# Editing a minibinder against a cyanobacterial histidine kinase

The target is a two-component sensor histidine kinase from Cyanophyceae, possibly a single domain of it.

Target sequence: MSRFLYETSISYKGYLIIPFLLARMGGQMIYSYALLAEEGYKNDLHKAINPSEICSNNLKEMIKIAQQHINEQEKSSDLEKNDYFEERYTYQNNLIIIHQEYQKCFYDHYPPNELRNIAAPTLFLDANDCMNWIQQKLSRHQVKWA

Starting binder sequence: SKVFRVRVRFRARGPDGSEYDKERTVRFINLTKEQVLQLMKRMATDPGLLRQLFPDDLPEGVEEVEVELIGAEDEDD

Co-folded model of the target and the binder:
């Protein structure tokens, strides 16, 4: 898989829109996108790759295309709430999504080149502990490879 | 300016030797015709690119890839 552009991701109506580079053509970048859904595998669009079947050389346009596809879904008759993807961070092109419930914190971790969730090994007290732990883990592996 | 519709046909072969044909379309916007034609050549020769375009359709091997430009819609101006 090509590198996901997690830093450009947009949370929208219970989805996370994640652009990725499909190809380079003479200095131009051609984009596609992927989706994560807050319902996980209960939603057929979870981890879907470009269900719009449209590619563009413009990143902002790819995001609008993804939003239009999401708008065509009859998903949110229920109007609140929680933005499942709101607390997210990127670190060395990894995506970390923080989840806090009451007195516990955990994360989802997606590596740079695949949408495979590497779940946290334990629960943490807060988001700072989550981020400190994952950054230390990634820094040790990066030093080994760089 | 233009929207280019590209049809990709490929023959997949399962581990038991059975063959089946697949057909998919994709649209490219904000590209010139020359760029789309170059991309089509890469689709015909690079299975990695096809897997990024249609990941659910290419679980095994891919053979006999045919790529065809089936439409060029006029721009909105």
């Amino acid at each position: 898989m090509s590198r996901f552009l997690y830093e450009t991701s947009i949370s929208y109506k219970g989805y996370l829109i994640i652009p990725f580079l499909l190809a380079r053509m003479g200095g131009q970048m051609i984009y596609s996108y992927a989706l994560l859904a807050e319902e996980g595998y209960k939603n057929d669009l979870h981890k879907a790759i470009n269900p719009s079947e449209i590619c563009s050389n413009n990143l902002k346009e790819m995001i609008k295309i993804a939003q239009q596809h999401i708008n065509e879904q009859e998903k949110s008759s229920d109007l609140e709430k929680n933005d499942y993807f709101e607390e997210r961070y990127t670190y060395q092109n990894n995506l970390i999504i923080i989840h806090q419930e009451y007195q516990k914190c955990f994360y989802d971790h997606y590596p740079p080149n695949e949408l495979r969730n590497i779940a946290a090994p334990t629960l943490f007290l807060d988001a700072n502990d989550c981020m400190n732990w994952i950054q230390q883990k990634l820094s040790r592996h990066q030093v080994k490879w760089a | 300016s233009k929207v280019f519709r590209v049809r990709v046909r490929f023959r997949a072969r399962g581990p038991d030797g059975s063959e089946y044909d697949k057909e998919r379309t994709v649209r490219f916007i904000n590209l010139t015709k020359e760029q789309v034609l170059q991309l089509m050549k890469r689709m015909a020769t690079d299975p990695g690119l096809l897997r990024q375009l249609f990941p659910d359709d290419l679980p095994e091997g891919v053979e006999e890839v045919e790529v065809e430009l089936i439409g060029a819609e006029d721009e909105d101006d």

All structures and changes in binding described here are computational predictions, and none has been confirmed by measurement.

## The second strand and the first helix

The first variant combines I29K and N30G. Binder Ile29, in the second strand, lies against target Ile54, Ser56 and Glu61 and pairs its backbone with Cys55. Binder Asn30, in the following loop, hydrogen-bonds to target Ser56, Glu61 and Asn57. The variant shows better predicted binding and becomes the reference, the design on which further edits are made and against which they are judged. Lys29 forms a salt bridge with target Glu61 and extends the backbone pairing to Asn57, while Gly30 keeps only a backbone bond to Asn57. Lysine plausibly suits a site that needs both a hydrocarbon stem beside Ile54 and a positive tip, although the two edits cannot be credited separately.

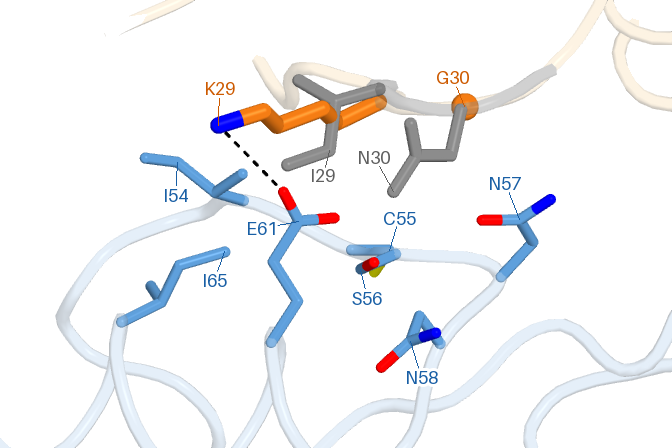
I29K and N30G near target Ile54, Cys55, Asn57 and Glu61, with old side chains in gray, new ones in orange and target residues in blue. Throughout, dashed lines are the polar contacts of just the one model drawn; some don't hold up in repeat predictions, and the text doesn't count them.

R42F and R51D follow. Binder Arg42, in the first helix, hydrogen-bonds to the backbone of target Arg24, whereas Arg51 has no steady contact. The binder bearing these edits is predicted to engage the target less tightly than the reference does. Phe42 rests on target Met25, and Asp51 makes no lasting contact. The likely cost is the lost hydrogen bond, which a phenyl ring cannot supply.

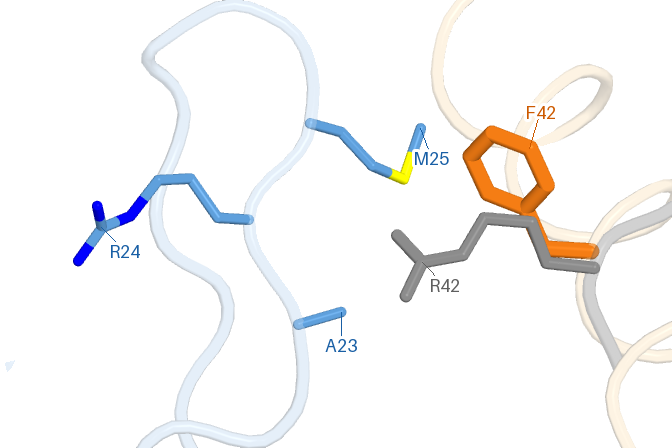
R42F beside target Ala23, Arg24 and Met25.

K29N and R42E replace the binder's partners for target Glu61 and the Arg24 backbone. If both are introduced, the expected result is severe impairment. Asn29 retains the backbone pairing and hydrogen-bonds to target Ser56, but loses Ile54 and the salt bridge; Glu42 only grazes Met25. Either loss could matter, and a negative side chain is a poor match for backbone carbonyl oxygens.

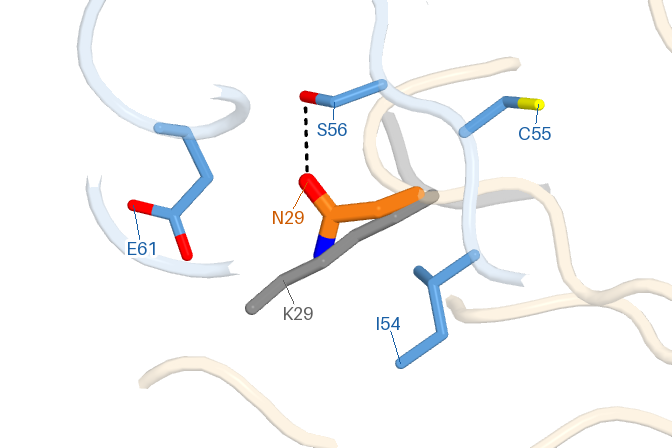
K29N beside target Ile54, Cys55, Ser56 and Glu61.

R27K and F28Y alter the second strand. Binder Arg27 pairs its backbone with target Glu53 and Cys55 and leans on Ile54, while Phe28 sits against Cys55. The takeaway is that predicted binding holds about steady, so the reference is unchanged. Lys27 reproduces the arginine's contacts, and Tyr28 also reaches target Ile30. Binder Arg24 gains hydrogen bonds to the backbone of target Ile49 and Asn50, without evident benefit. Preserving the strand pairing and an aromatic ring appears to be enough.

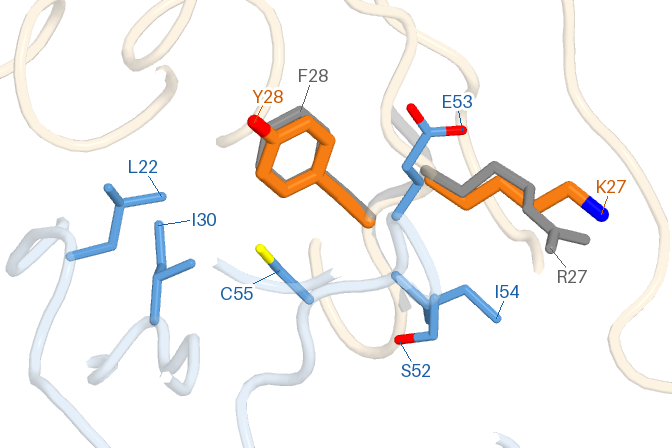
R27K and F28Y among target Ile30, Glu53, Ile54 and Cys55.

G30S and Q38F change binder Gly30, with its backbone bond to target Asn57, and Gln38, which lies on target Met25 from the first helix. Set against the reference, the variant is predicted to bind worse. Ser30 adds a hydrogen bond to target Glu61 and Phe38 stays on Met25, but binder Lys29 loses its pairing with Asn57 and Leu39 loses target Ile30. Either a less accommodating loop or a bulky ring could shift the interface in this way.

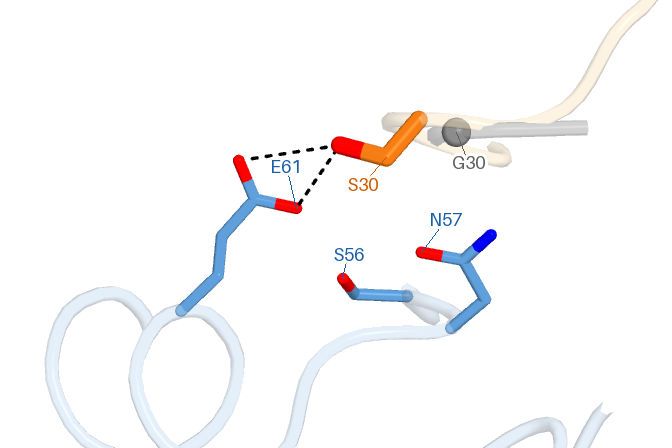
G30S beside target Ser56, Asn57 and Glu61.

Q38W revisits the contact with target Met25, together with P55F, at a binder loop proline that touches target Ile49. Predicted affinity worsens. Trp38 lies on Met25, but binder Leu39 no longer does, and Arg42 loses its hydrogen bond. Phe55 finds no steady partner. The large indole may displace its more useful neighbours on the helix.

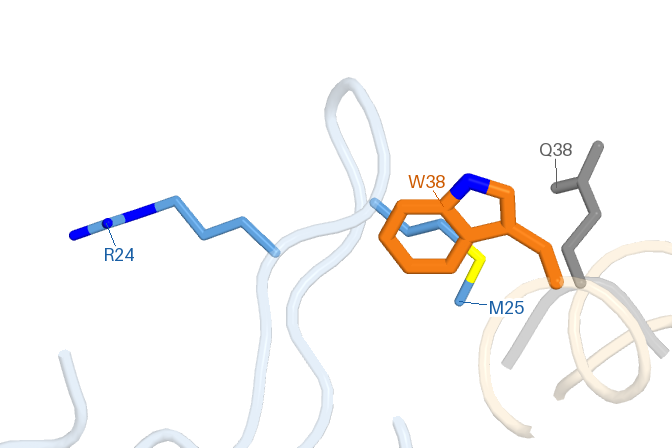
Q38W beside target Arg24 and Met25.

R24K changes a second-strand binder residue that forms a salt bridge with target Glu53, and E75A changes a third-strand residue with no steady contact. The variant shows essentially unchanged predicted binding and is not carried forward. Lys24 keeps the salt bridge and Ala75 stays clear of the target, suggesting that either positive side chain serves Glu53.

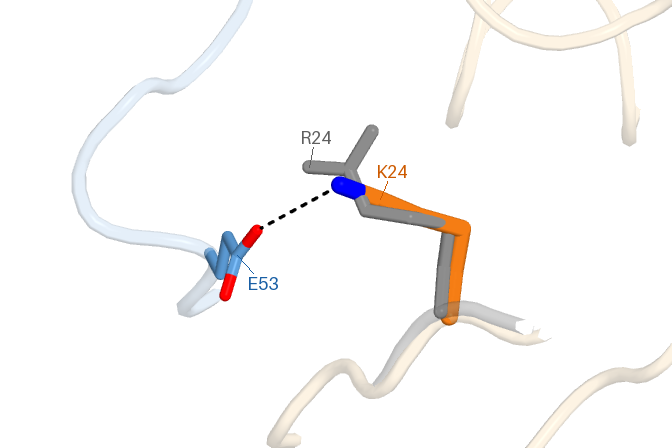
R24K beside target Glu53.

L39R and R42L both fall in the first helix, where binder Leu39 nestles against target Met25 and Ile30, and Arg42 bonds to the target backbone. The binder bearing them is predicted to engage the target far less tightly than the reference does. It cannot be placed on the target with confidence, so its contacts are unknown. Presumably the exchange puts a charge on a hydrophobic patch while removing a hydrogen-bond donor from a polar site.

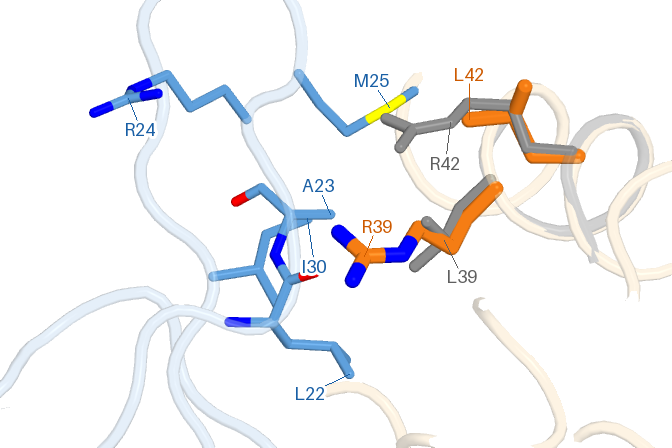
L39R and R42L, laid onto the earlier design's pose, near target Leu22, Arg24, Met25 and Ile30.

## The strand pairing and the second helix

R27H and F28L return to the binder residues lying against target Ile54 and Cys55, respectively. With these edits introduced, the prediction is a large impairment. His27 keeps the backbone pairing and the Ile54 contact, but Leu28 scarcely reaches Cys55. This points to the missing aromatic ring at position 28, without clearing the histidine.

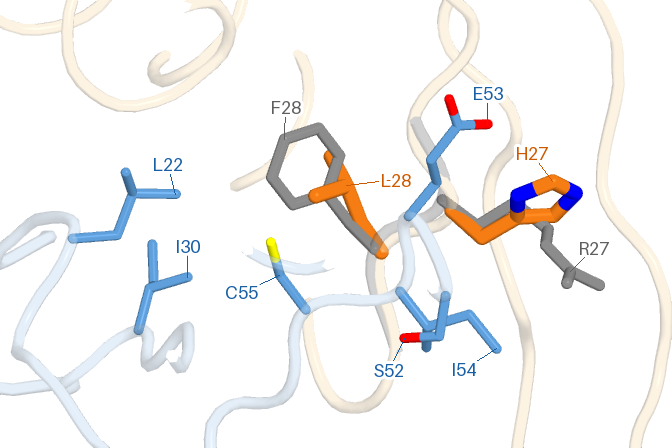
R27H and F28L among target Leu22, Ile30, Glu53, Ile54 and Cys55.

R27A shortens the binder side chain beside target Ile54, and Q38I changes the glutamine on target Met25. Here predicted binding remains about level, and the reference stands. Ala27 preserves both the pairing and the Ile54 contact, while Ile38 stays on Met25. Position 27 thus seems to work mainly through its backbone, and position 38 to accept a moderately sized hydrophobic residue.

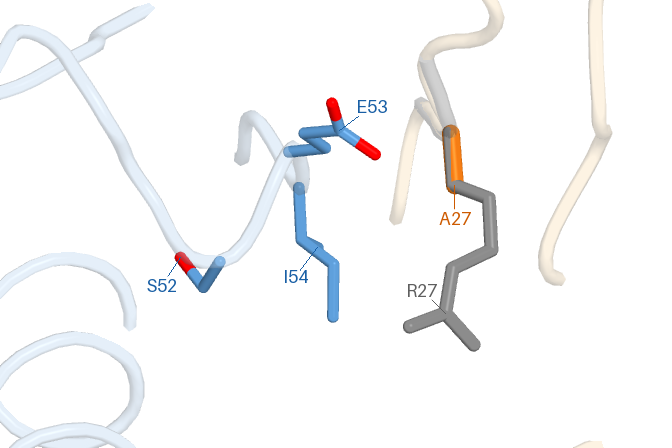
R27A beside target Ser52, Glu53 and Ile54.

L49Y and Q52L move to the second helix. Binder Leu49 rests on target Leu22, while Gln52 touches target Met1 and Ser2 and hydrogen-bonds to Ser2 and the Leu22 backbone. Compared with the reference, predicted binding is far worse. Tyr49 lies against target Ala23 instead of Leu22, and Leu52 touches Leu22 but makes no hydrogen bonds. The tyrosine may be too large for the leucine's place, or position 52 may need some polarity.

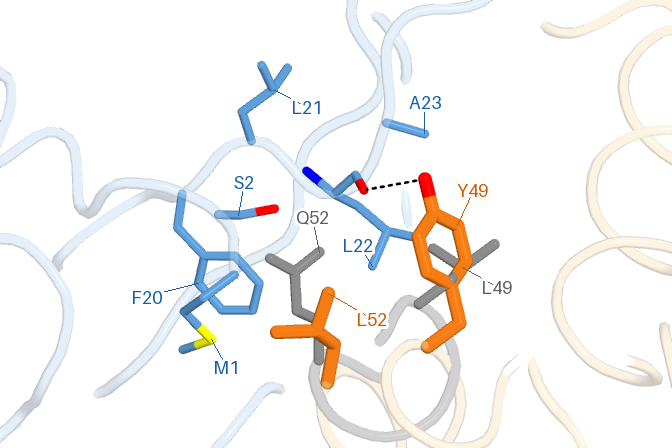
Q52L and L49Y near target Met1, Ser2, Leu22 and Ala23.

R27F and Q38F place phenyl rings at the binder positions facing target Ile54 and Met25. Affinity is predicted to fall. Both residues keep their predecessors' contacts, and binder Gln35 also settles on Met25, so the contacts do not explain the decline. Every variant with an aromatic residue at position 38 fares worse, however, which casts suspicion on that edit.

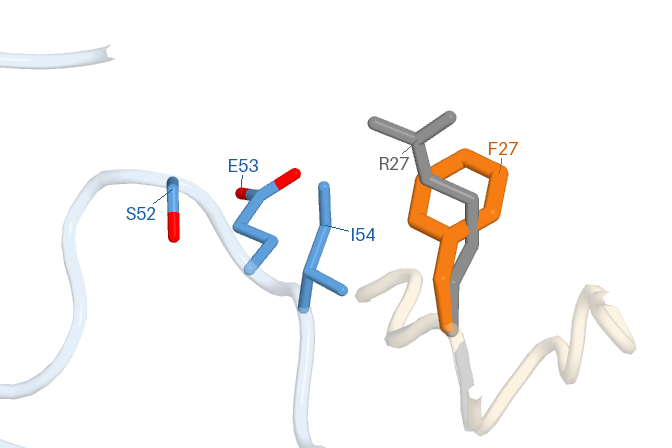
R27F beside target Ser52, Glu53 and Ile54.

Q52T and P55F replace the binder glutamine bonded to target Ser2 and Leu22 and the proline on target Ile49. The variant shows about the same predicted binding, and neither edit is kept. Thr52 touches target Ser2 and Phe20 without the former hydrogen bonds, and Phe55 again has no steady contact. Binder Arg24 gains bonds to the backbone of target Ile49 and Asn50, which may compensate. The original contacts at 52 and 55 appear dispensable, making Tyr49 and Trp38 the stronger suspects in the earlier pairs.

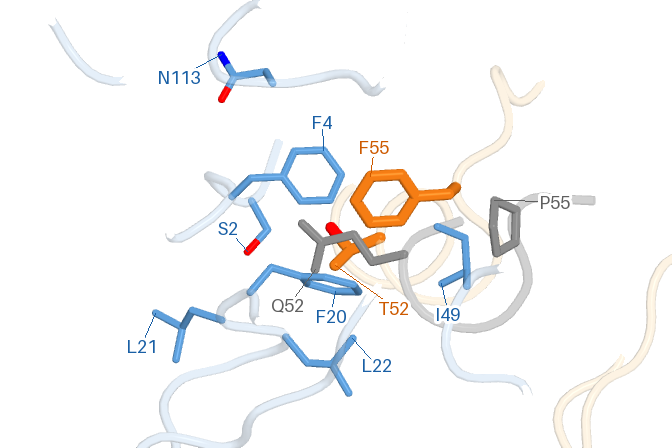
Q52T and P55F near target Ser2, Phe20, Leu22 and Ile49.

## The hydrophobic patch and its polar rim

F28L and R42Y alter the binder's contacts with target Cys55 and the Arg24 backbone. The binder bearing them is expected to hold the target much less tightly than the reference does. Leu28 does reach Cys55 this time, and Tyr42 lies on Met25 without the hydrogen bond. Both positions have featured in earlier declines, and merely touching the target seems to replace neither the ring at 28 nor the arginine at 42.

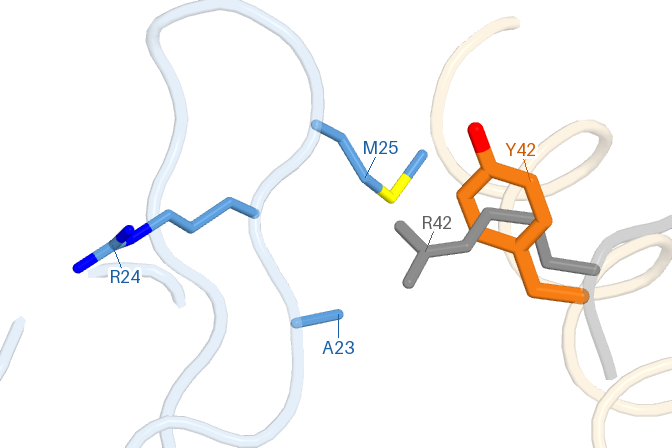
R42Y beside target Ala23, Arg24 and Met25.

K29Y and L39Q replace the binder lysine paired with target Glu61 and the leucine on target Met25 and Ile30. If they are introduced, the computed verdict is severe impairment. No reliable binding arrangement emerges. Tyrosine cannot form the salt bridge, and glutamine brings a polar amide to a hydrophobic surface; either could be responsible.

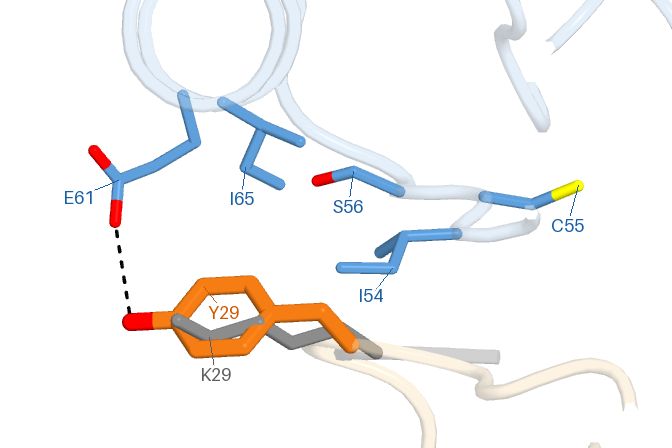
K29Y beside target Ile54, Cys55, Ser56, Glu61 and Ile65.

F28Q changes the binder ring against target Cys55, and Q35N shortens a first-helix residue that brushes target Met25 and Gln28. The upshot is that predicted binding deteriorates sharply, again without a dependable model of the complex. Since binder Gln35 contributes so little contact, the loss of Phe28 is the likelier cause, in keeping with both leucine variants at that position.

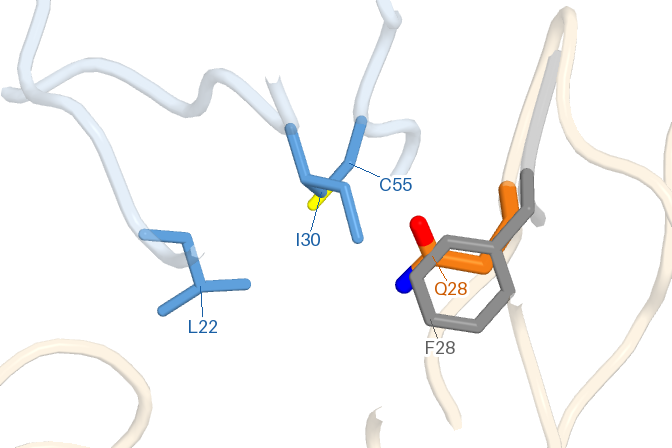
F28Q among target Leu22, Ile30 and Cys55.

Q52R and P55G revisit binder Gln52, which contacts target Met1, Ser2 and Leu22, and Pro55, which contacts target Ile49. Measured against the reference only in the model, binding is better, and this variant becomes the new reference. Arg52 lies against Ser2 and keeps a hydrogen bond to the Leu22 backbone, while Gly55 is almost out of reach of Ile49. These sparser contacts do not account for the gain. Arginine may be a better donor to the backbone, or glycine may relax the loop, but neither edit is tested alone.

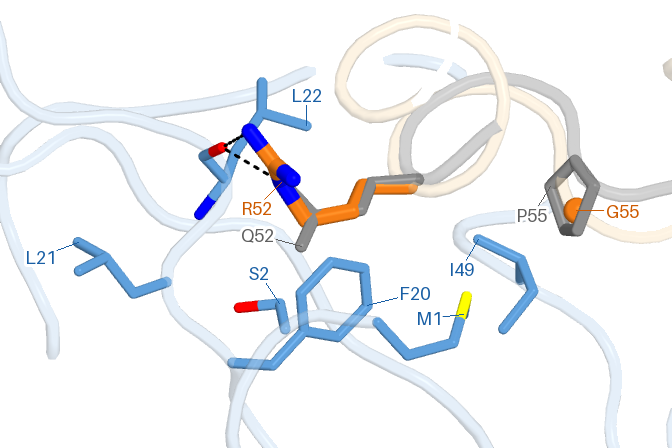
Q52R and P55G near target Ser2, Phe20, Leu22 and Ile49.

L31W enlarges a binder loop residue resting on target Ile30, and R42Q replaces the arginine bonded to the backbone of target Arg24. Predicted affinity drops steeply, and the reference is retained. Trp31 touches target Ile30 and Asn57, Gln42 lies on Met25 without the hydrogen bond, and binder Arg52 loses contact with target Ser2. Tryptophan may crowd the site, but the result also fits the decline seen with every replacement of Arg42.

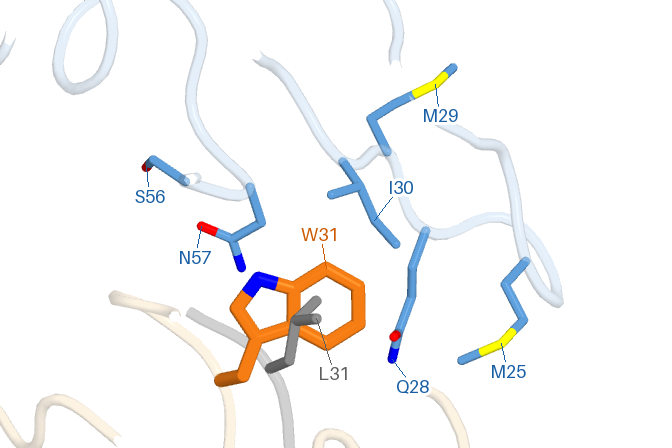
L31W near target Met25, Gln28, Ile30 and Asn57.

## What the target asks of a binder

The best design carries I29K, N30G, Q52R and P55G. It is predicted to bind far better than the starting design, with a confidently modelled interface.

Final binder sequence: SKVFRVRVRFRARGPDGSEYDKERTVRFKGLTKEQVLQLMKRMATDPGLLRRLFGDDLPEGVEEVEVELIGAEDEDD

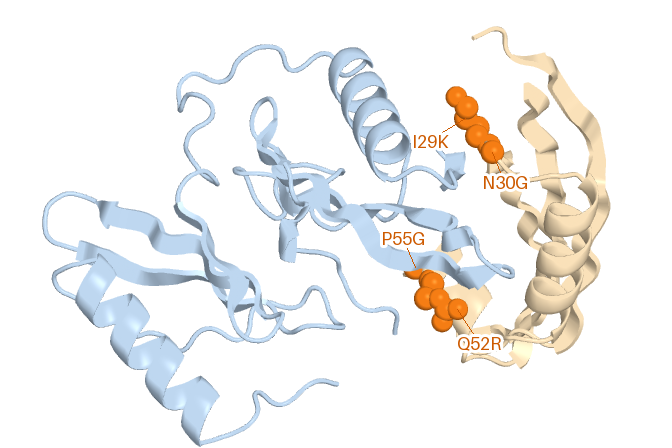
The whole final complex, with the target in pale blue, the binder in pale orange and side chains that differ from the start as orange spheres.

Because the edits come in pairs, preferences at individual positions remain inferences. The predictions favor a binder strand that pairs through positions 27 and 29 with the backbone of target Glu53, Cys55 and Asn57. Along it, they favor lysine at 29 for target Glu61, followed by glycine at 30; phenylalanine or tyrosine at 28 against Cys55; and arginine or lysine at 24 for Glu53. Position 27 accepts arginine, lysine or alanine, while rings there appear only in poorer variants.

Over the target's hydrophobic patch of Leu22, Met25 and Ile30, the predictions favor keeping the binder's leucines at 31, 39 and 49; Leu53 also lies on Leu22 but is untested. At the rim, they favor arginines at 42 and 52 that bond to the backbone of target Arg24 and Leu22, with glycine at 55 accompanying the latter. They argue against replacing Arg42 or Lys29, removing the ring at 28, putting a polar or charged residue at 39, and adding aromatic bulk at 31, 38 or 49.